# Substitutions in a helical minibinder against a Sulfurifustis variabilis cupin

Target, a cupin from Sulfurifustis variabilis: MVSTFRISALLLSGLFSALALAEAQSQERAFALTPDDPALKWGSCPEFMPKGCEIAVLNGDPSQPNADIFFKVPGGSAISRHWHTSPERMVLVSGELGVTYDEQETAILKPGMYAYGPAKLPHKAYCAEGAPCVLFIAFESPVDAVPTESAAKSSQ

Starting binder: NKKEFLKKLEKLEKYLQKQYEKALKEAKKNPEKGEDIIEEFEAMSASHMEFFMMFHGPLLQEQ

Folding the sequences together gives this model.
């Protein structure tokens, strides 16, 4: 009689512990948003980027792998030559963006177009006059942007 | 929130340490390019830290 009660109590405790751990693992929720969502927290860009440049983090930690951002610049902005440690998987949301990767022809991005930027491949861009360019970017590595012609090197 | 800031900083530091070890291995394979490889890592590391402060610096002012 005593042994049967002890076994039953241990089995129930084990099941509850397993269920609690399973529930703790499923905390992430799906969401959807647009670039004009008032909940977006738009921050500034590195100094080499054009005036009025803004970044909003959509998902993940941008200081860790696998973050998503919106990148926004005013119409008429020139984005100087730079590279990223990460590849960039991109969709243009609005505006018209000319992008020139080293030794490649300029690609003209229009809303809905996908672009892939290889890791460490230097490129420049120009947002056409008019509407701002808003670009969705998925990063594999932590978000960065390294200008290729620093003020010190370019002045030499 | 200082605790959250430091936790995120530690994660970035661990990532950068792994990237440094990769850069050293590559520099060893290519001694003639070693200085350029290390300069590229330093530029990447500086950019990651700049973006870290832009994204997470405000946590130092939260409760």
């Amino acid at each position: 009689m005593v042994s049967t009660f002890r076994i039953s109590a241990l089995l129930l405790s084990g099941l509850f512990s397993a269920l609690a751990l399973a529930e703790a693992q499923s905390q992430e929720r799906a969401f959807a948003l647009t670039p004009d969502d008032p909940a977006l927290k738009w921050g500034s860009c590195p100094e080499f980027m054009p005036k009025g440049c803004e970044i909003a983090v959509l998902n993940g930690d941008p200081s860790q792998p696998n973050a998503d951002i919106f990148f926004k610049v005013p119409g008429g902005s020139a984005i100087s030559r730079h590279w990223h440690t990460s590849p960039e998987r991109m969709v243009l949301v609005s505006g018209e963006l000319g992008v020139t990767y080293d030794e490649q022809e300029t690609a003209i991005l229009k809303p809905g177009m996908y672009a892939y930027g290889p890791a460490k491949l230097p490129h420049k861009a120009y947002c056409a006059e008019g509407a701002p360019c808003v670009l969705f970017i998925a990063f594999e590595s932590p978000v960065d942007a390294v200008p290729t012609e620093s003020a010190a090197k370019s002045s030499q | 929130n200082k605790k959250e800031f430091l936790k995120k900083l530690e994660k970035l530091e661990k990532y950068l340490q792994k990237q440094y070890e990769k850069a050293l291995k590559e520099a060893k394979k290519n001694p003639e390019k070693g200085e350029d490889i290390i300069e590229e890592f330093e530029a990447m590391s500086a950019s990651h830290m700049e973006f870290f402060m832009m994204f997470h610096g405000p946590l130092l002012q939260e409760q």

All structures and binding effects here are model predictions, and none should be taken as an experimental result.

## Where the binder's helices meet

Incorporating I37L was predicted to leave affinity about unchanged. Neither isoleucine nor leucine at this helix 2 position made steady contact with the target, so the swap only reshaped a hydrophobic side chain outside the interface. The starting binder remained the working design.

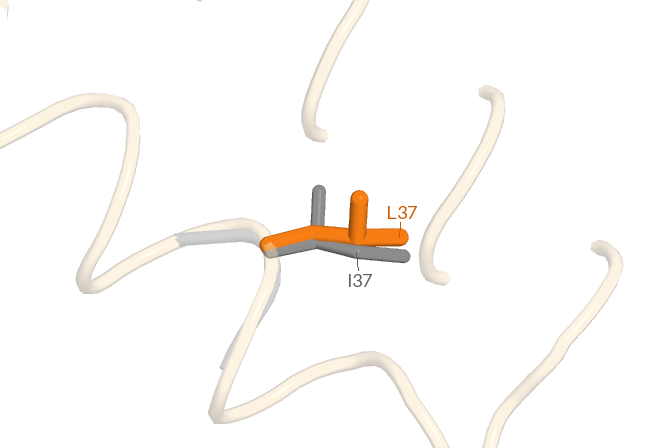
I37L, with the old side chain gray and the new one orange; target residues are blue in the close-ups, but none is near enough to appear here. Throughout, dashed lines are the polar contacts of just the one model drawn; the text counts only contacts that most of the models share.

A23M came out as affinity-enhancing in the prediction and was carried into the working design. Neither side chain at this helix 1 position steadily touched the target. Elsewhere, binder A43 gained packing against target W83, and binder S47 against target D144. The larger methionine may have changed how the helices sat together, but its own contacts did not explain the gain.

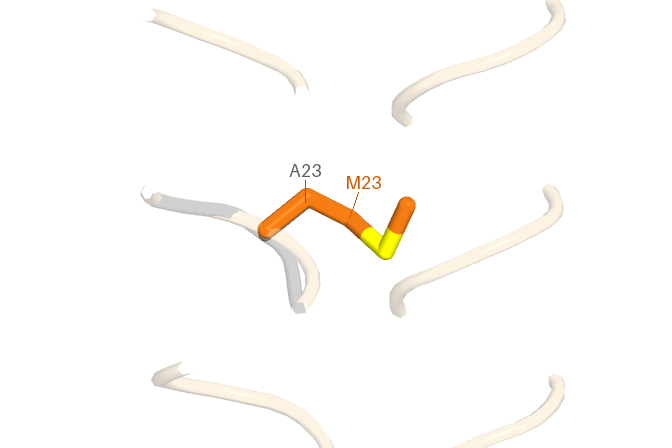
A23M, with the old binder laid onto the new pose and no target residue near enough to draw.

With K28E, the predicted affinity stayed about where it was. This reversed a charge on helix 1, but neither residue had a steady partner on the target, which probably explains the indifference. K28 was kept.

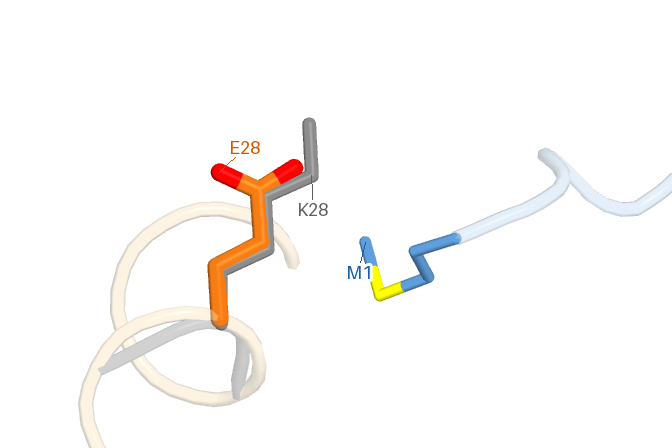
K28E and target M1, with the old binder laid onto the new pose.

## The patch around target I55, V57 and P62

After F55L, the predicted affinity was much lower. On helix 2, the binder's F55 had rested against target I55 and V57, both in strands, and P62 and V143, both in loops. Leucine reached only P62. Binder L12 picked up target S63, while binder S47 lost its packing on target D144. Hydrophobicity alone was apparently insufficient, and the patch seemed to need the reach and broad face of a ring.

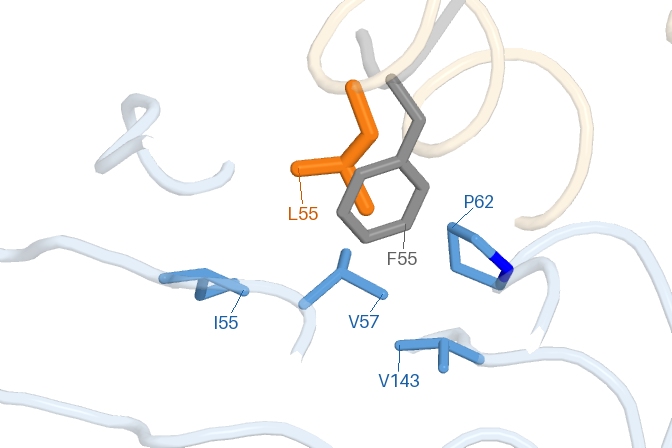
F55L with target I55, V57, P62 and V143.

The F55Y variant was predicted to be a weaker binder than the working design. Tyrosine kept target I55, V57 and P62 and added a hydrogen bond to the backbone of target S44, but lost V143. Other contacts shifted in both directions, with losses including binder Y15 on target P65 and binder M44 on target T85. The ring probably explains why tyrosine suffered less than leucine, while accommodating its hydroxyl may have disturbed the fit. F55 stayed.

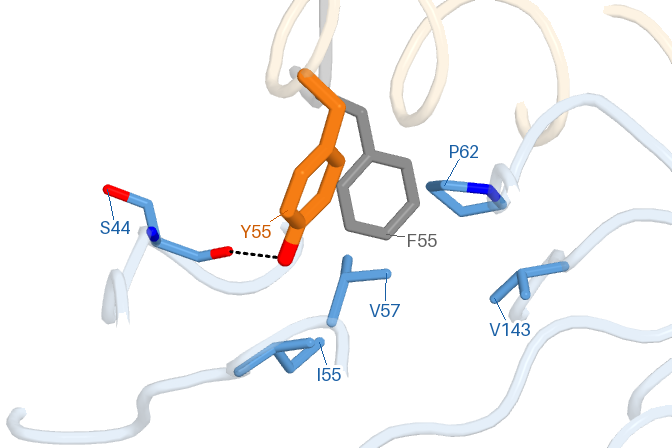
F55Y with target S44, I55, V57, P62 and V143.

## The target's D61–Q64 loop and nearby surface

In the H56F variant, the modelled interaction with the target was preserved. The histidine, on helix 2, had hydrogen-bonded to target D61 and S63 and packed against P62, whereas phenylalanine kept only the packing. Those bonds may have added little net benefit, since exposed polar groups can bond to water instead. The working design retained H56.

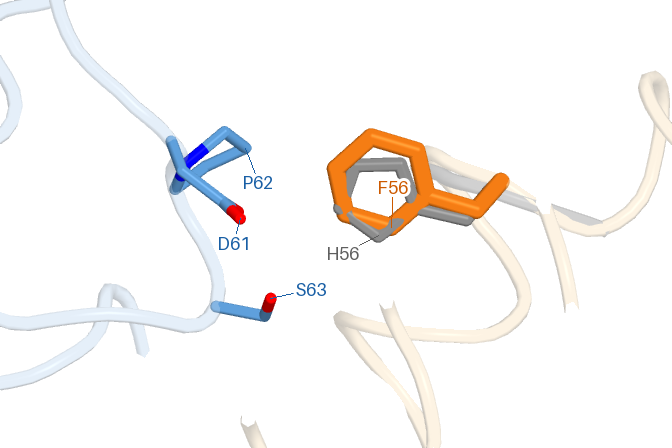
H56F with target D61, P62 and S63.

Incorporating E50D made no appreciable difference to predicted affinity. The glutamate on helix 2 had only grazed target P46, and the shorter aspartate made no steady contact, though binder K11 gained packing on target Q64. There seemed to be little to lose at this edge position, and E50 stayed.

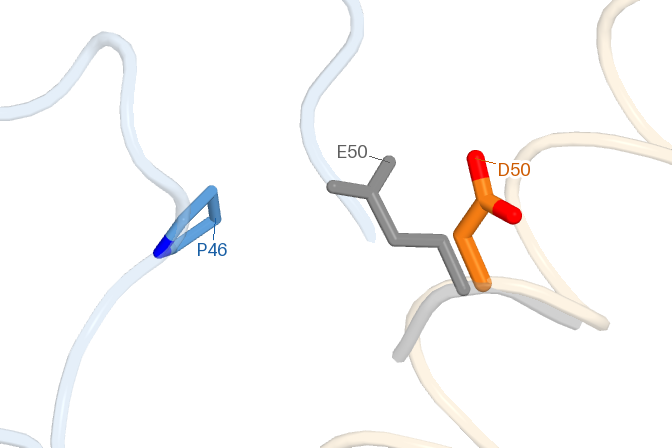
E50D with target P46.

K11R registered as affinity-neutral in the prediction. The lysine on helix 1 had a backbone hydrogen bond with target Q64. Arginine kept it, packed against Q64 and added a salt bridge to target D61. Binder K8 already paired with that aspartate, so another positive partner may have been redundant. The substitution was not adopted.

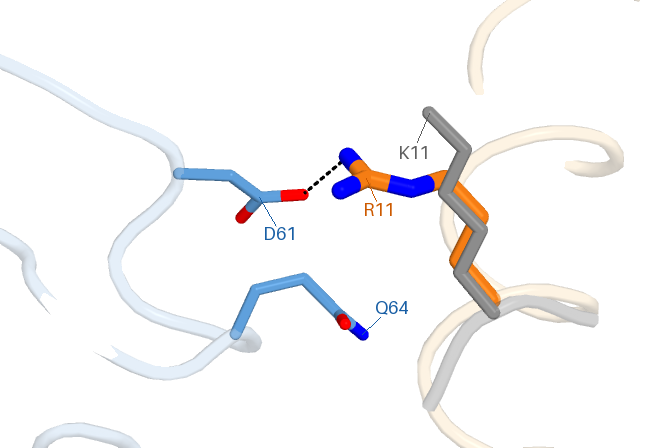
K11R with target D61 and Q64.

With F55N, the predicted affinity fell sharply. Asparagine held on to target P62 but gave up I55, V57 and V143, and binder Y15, A43 and H48 also lost packing contacts. As with leucine, a smaller side chain left most of the patch uncovered, and a polar amide was probably a poor match for that greasy surface too.

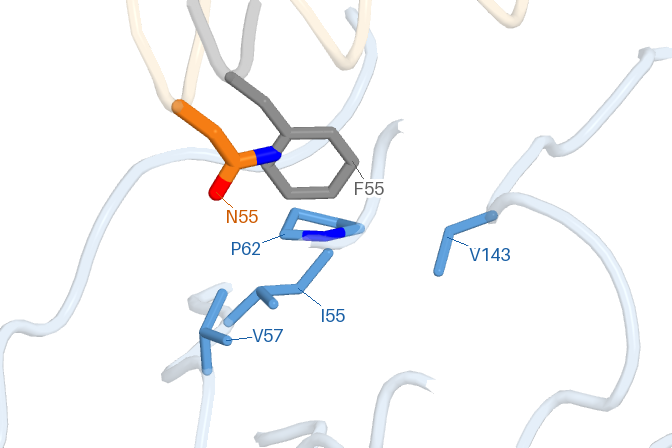
F55N with target I55, V57, P62 and V143.

After K8Q, the computed affinity was far lower. The lysine on helix 1 had formed a salt bridge with target D61, which neutral glutamine hardly reached. Binder A43, S47 and H48 also lost packing on target W83, D144 and T85, respectively. The charge pair may therefore have helped hold the whole binder in position, and K8 was retained.

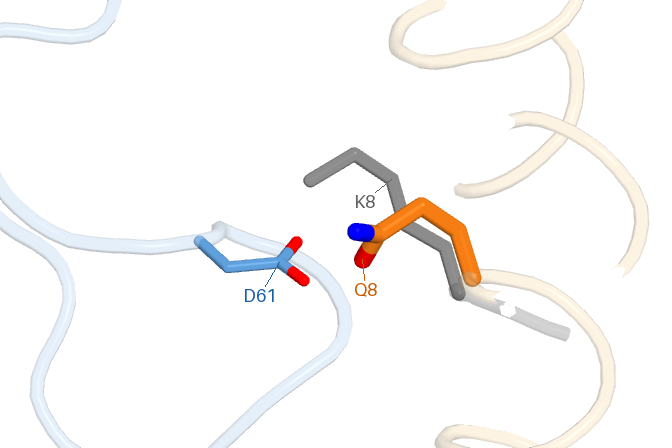
K8Q with target D61.

The F52V variant was predicted to bind more weakly than the working design. Phenylalanine on helix 2 had packed against target S63, which valine only brushed. Binder K11 traded its backbone hydrogen bond with target Q64 for packing, and binder Y15 lost target P65. Valine is small and less comfortable in a helix, so it may have given this region poorer support. F52 stayed.

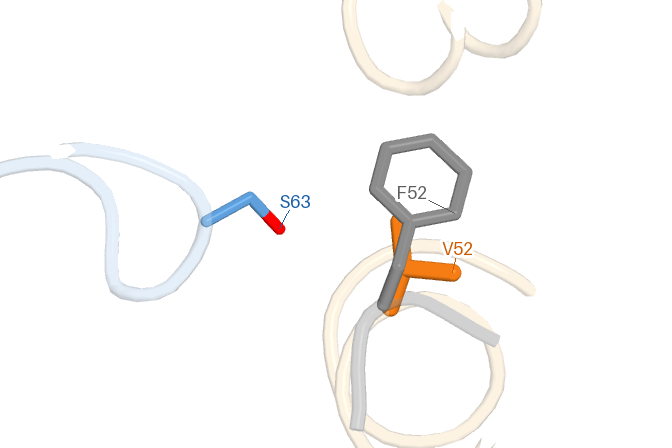
F52V with target S63.

In the K8E variant, the predicted interaction was greatly weakened. The salt bridge gave way to a negative charge close to the equally negative target D61. New contacts from binder K11 and E50 came alongside lost packing at binder Y15, A43 and S47. Repulsion probably contributed, but neutral glutamine had also fared badly, so losing the positive charge was the likely common cause.

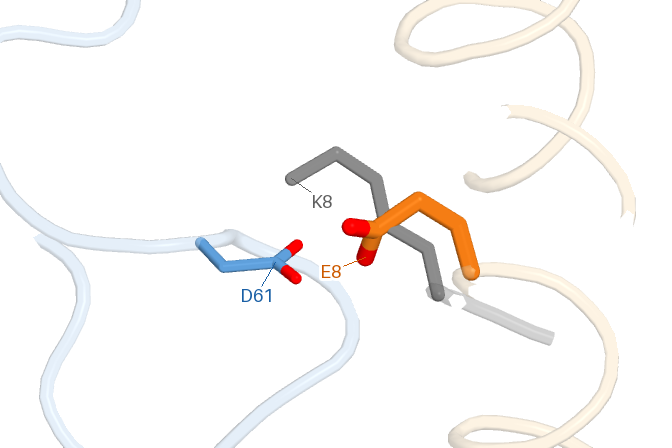
K8E with target D61.

Incorporating F55D was predicted to reduce affinity severely. Of the hydrophobic patch, aspartate touched only target P62, and it brought a like charge near target D61. Binder K11 also lost its hydrogen bond to target Q64, and binder E40 its packing on target K120. Every replacement here had lost target V143, and those without a ring, which also lost I55 and V57, fared worst. The working design still carried only A23M.

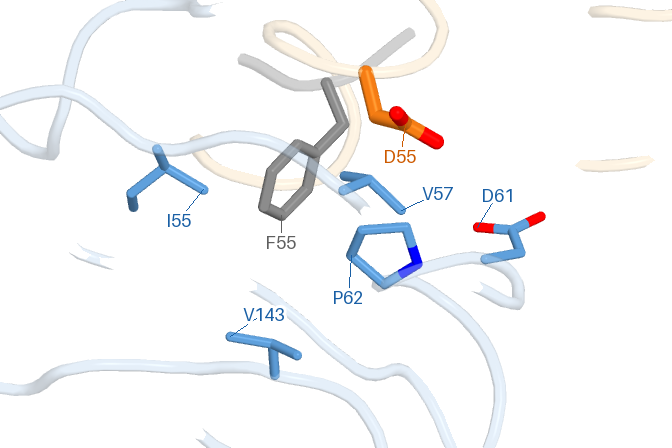
F55D with target I55, V57, D61, P62 and V143.

## The target's T85 and S141–D144 loops, and the binder's helix 1

H48R was affinity-enhancing by prediction and joined the working design. The histidine on helix 2 had packed against target T85, P142 and D144 and hydrogen-bonded to D144. Arginine kept that packing, formed a salt bridge with D144 and added hydrogen bonds to target S141 and the backbone of P142. Its long, positive side chain, rich in hydrogen-bond donors, seemed well suited to this acidic loop.

Elsewhere, binder A43 moved from target W83 to V146, and binder K11 gained packing on target Q64. Binder L12 also came to rest against target S63, while binder F52 lost that contact.

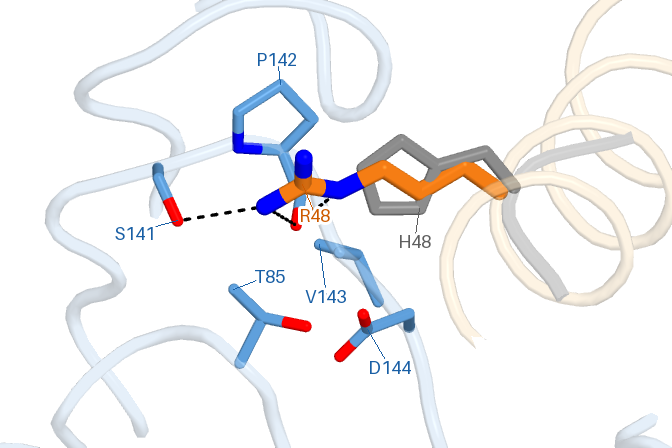
H48R with target T85, S141, P142, V143 and D144.

With L12M, the predicted affinity held roughly steady. Both side chains packed against target S63 from helix 1, so methionine seemed an adequate stand-in. Binder R48 exchanged its packing on target T85 for a hydrogen bond and lost its bonds to target S141 and P142. That hinted that the salt bridge might matter more than the exact hydrogen-bond pattern. L12 was kept.

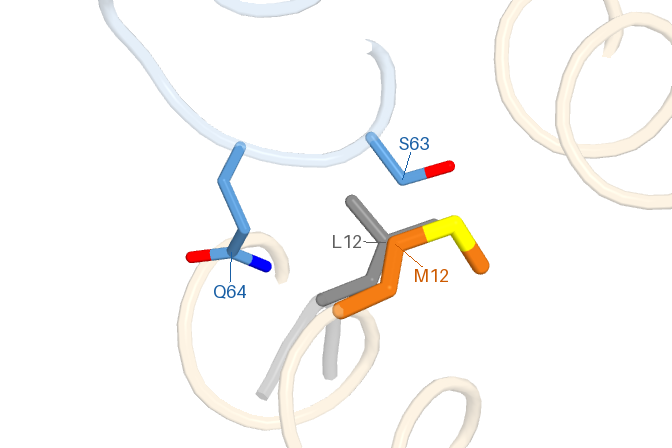
L12M with target S63 and Q64.

After K14M, the predicted affinity was essentially the same. Neither residue at this helix 1 position had steady contact with the target, so removing the charge broke no pairing across the interface, unlike at binder K8. The lysine stayed.

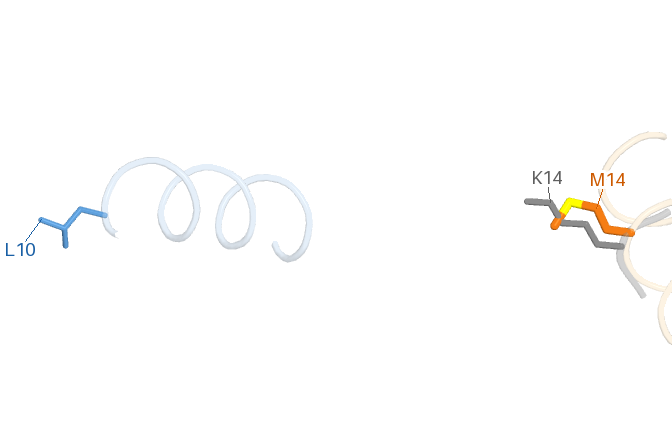
K14M with target L10.

The Y20F variant was no different from the working design in predicted binding. It removed a hydroxyl from a helix 1 ring that made no steady target contact before or after, and it was not carried forward.

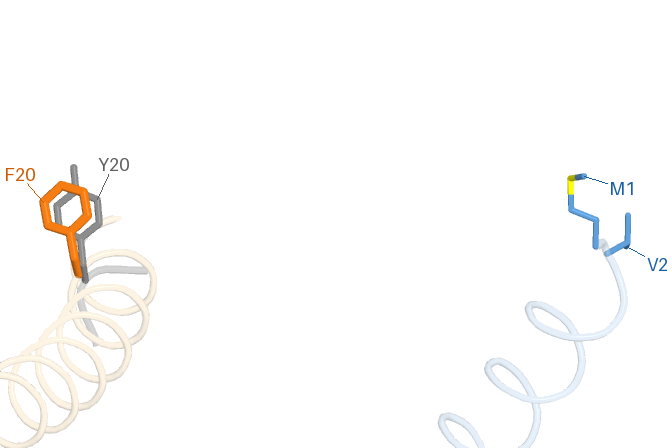
Y20F with target M1 and V2.

In the M44Q variant, the modelled interaction was strengthened, and this became the working design. Methionine on helix 2 had packed against target T85. Glutamine kept that contact, added a hydrogen bond to T85 and also packed against target W83. An amide of similar length probably suited this partly polar site because it could both cover the surface and bond to the threonine.

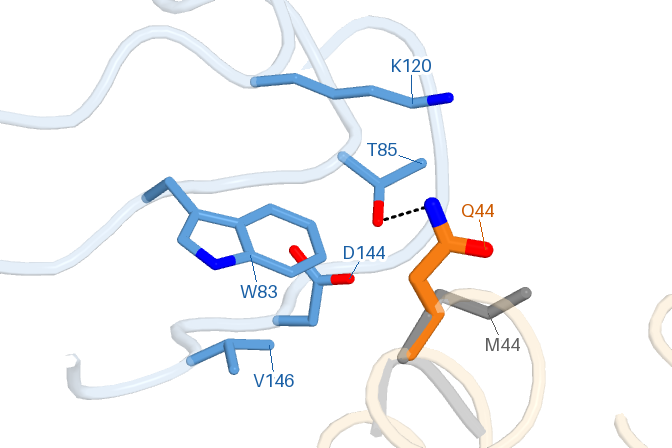
M44Q with target W83, T85, K120, D144 and V146.

Incorporating Y15W was predicted to reduce affinity. Tyrosine on helix 1 had packed against target P65 and P142. Tryptophan kept both and reached target S141 too, while binder K11 lost its packing on target Q64. The bulkier ring may have nudged the helix, though the contacts did not clearly explain the decline. Y15 was retained.

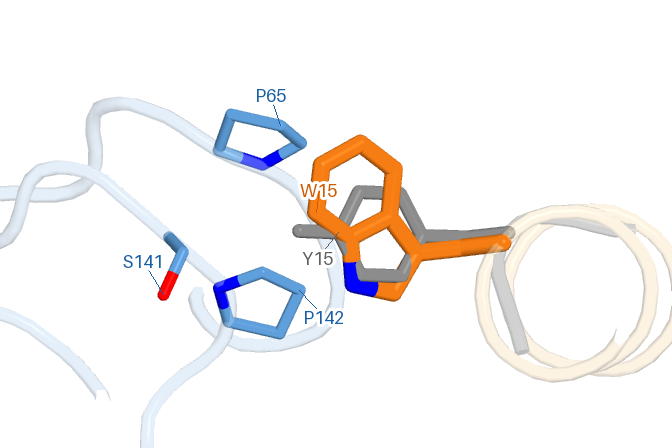
Y15W with target P65, S141 and P142.

## The interface as a whole

The best design combined A23M, H48R and M44Q. It was predicted to bind far better than the starting binder, with a confidently modelled interface.

Final binder: NKKEFLKKLEKLEKYLQKQYEKMLKEAKKNPEKGEDIIEEFEAQSASRMEFFMMFHGPLLQEQ

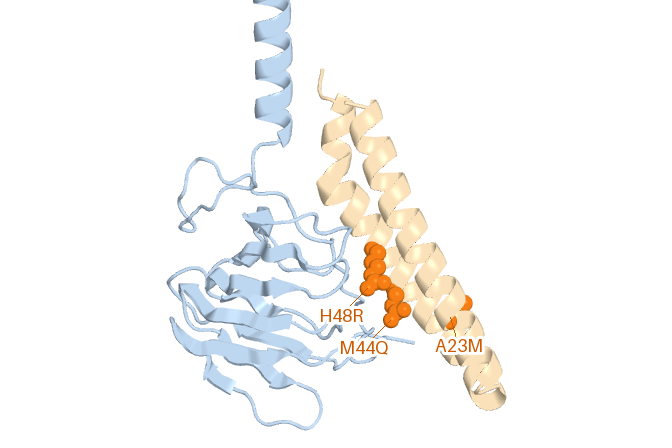
The final complex, with the target pale blue, the binder pale orange and the side chains that differ from the start as orange spheres.

The predictions favored phenylalanine at binder position 55, covering target I55, V57, P62 and V143. They also favored positive residues facing the target's aspartates, with K8 at D61 and R48 at D144. Glutamine was preferred at binder position 44, beside target W83 and T85. Methionine was preferred to alanine at 23, apparently indirectly.

Binder E40 paired with target K120, binder S47 hydrogen-bonded to the backbone of target A145, and binder F51 and M54 packed around target P46. These positions were never varied, so their preferences remain open. Binder positions 11, 12, 50 and 56 tolerated the substitutions tried, as did 14, 20, 28 and 37 outside the interface.

The predictions argued most strongly against smaller, non-aromatic residues at binder position 55 and against removing or reversing the charge at 8. They also disfavored tyrosine at 55, valine in place of F52 and tryptophan in place of Y15.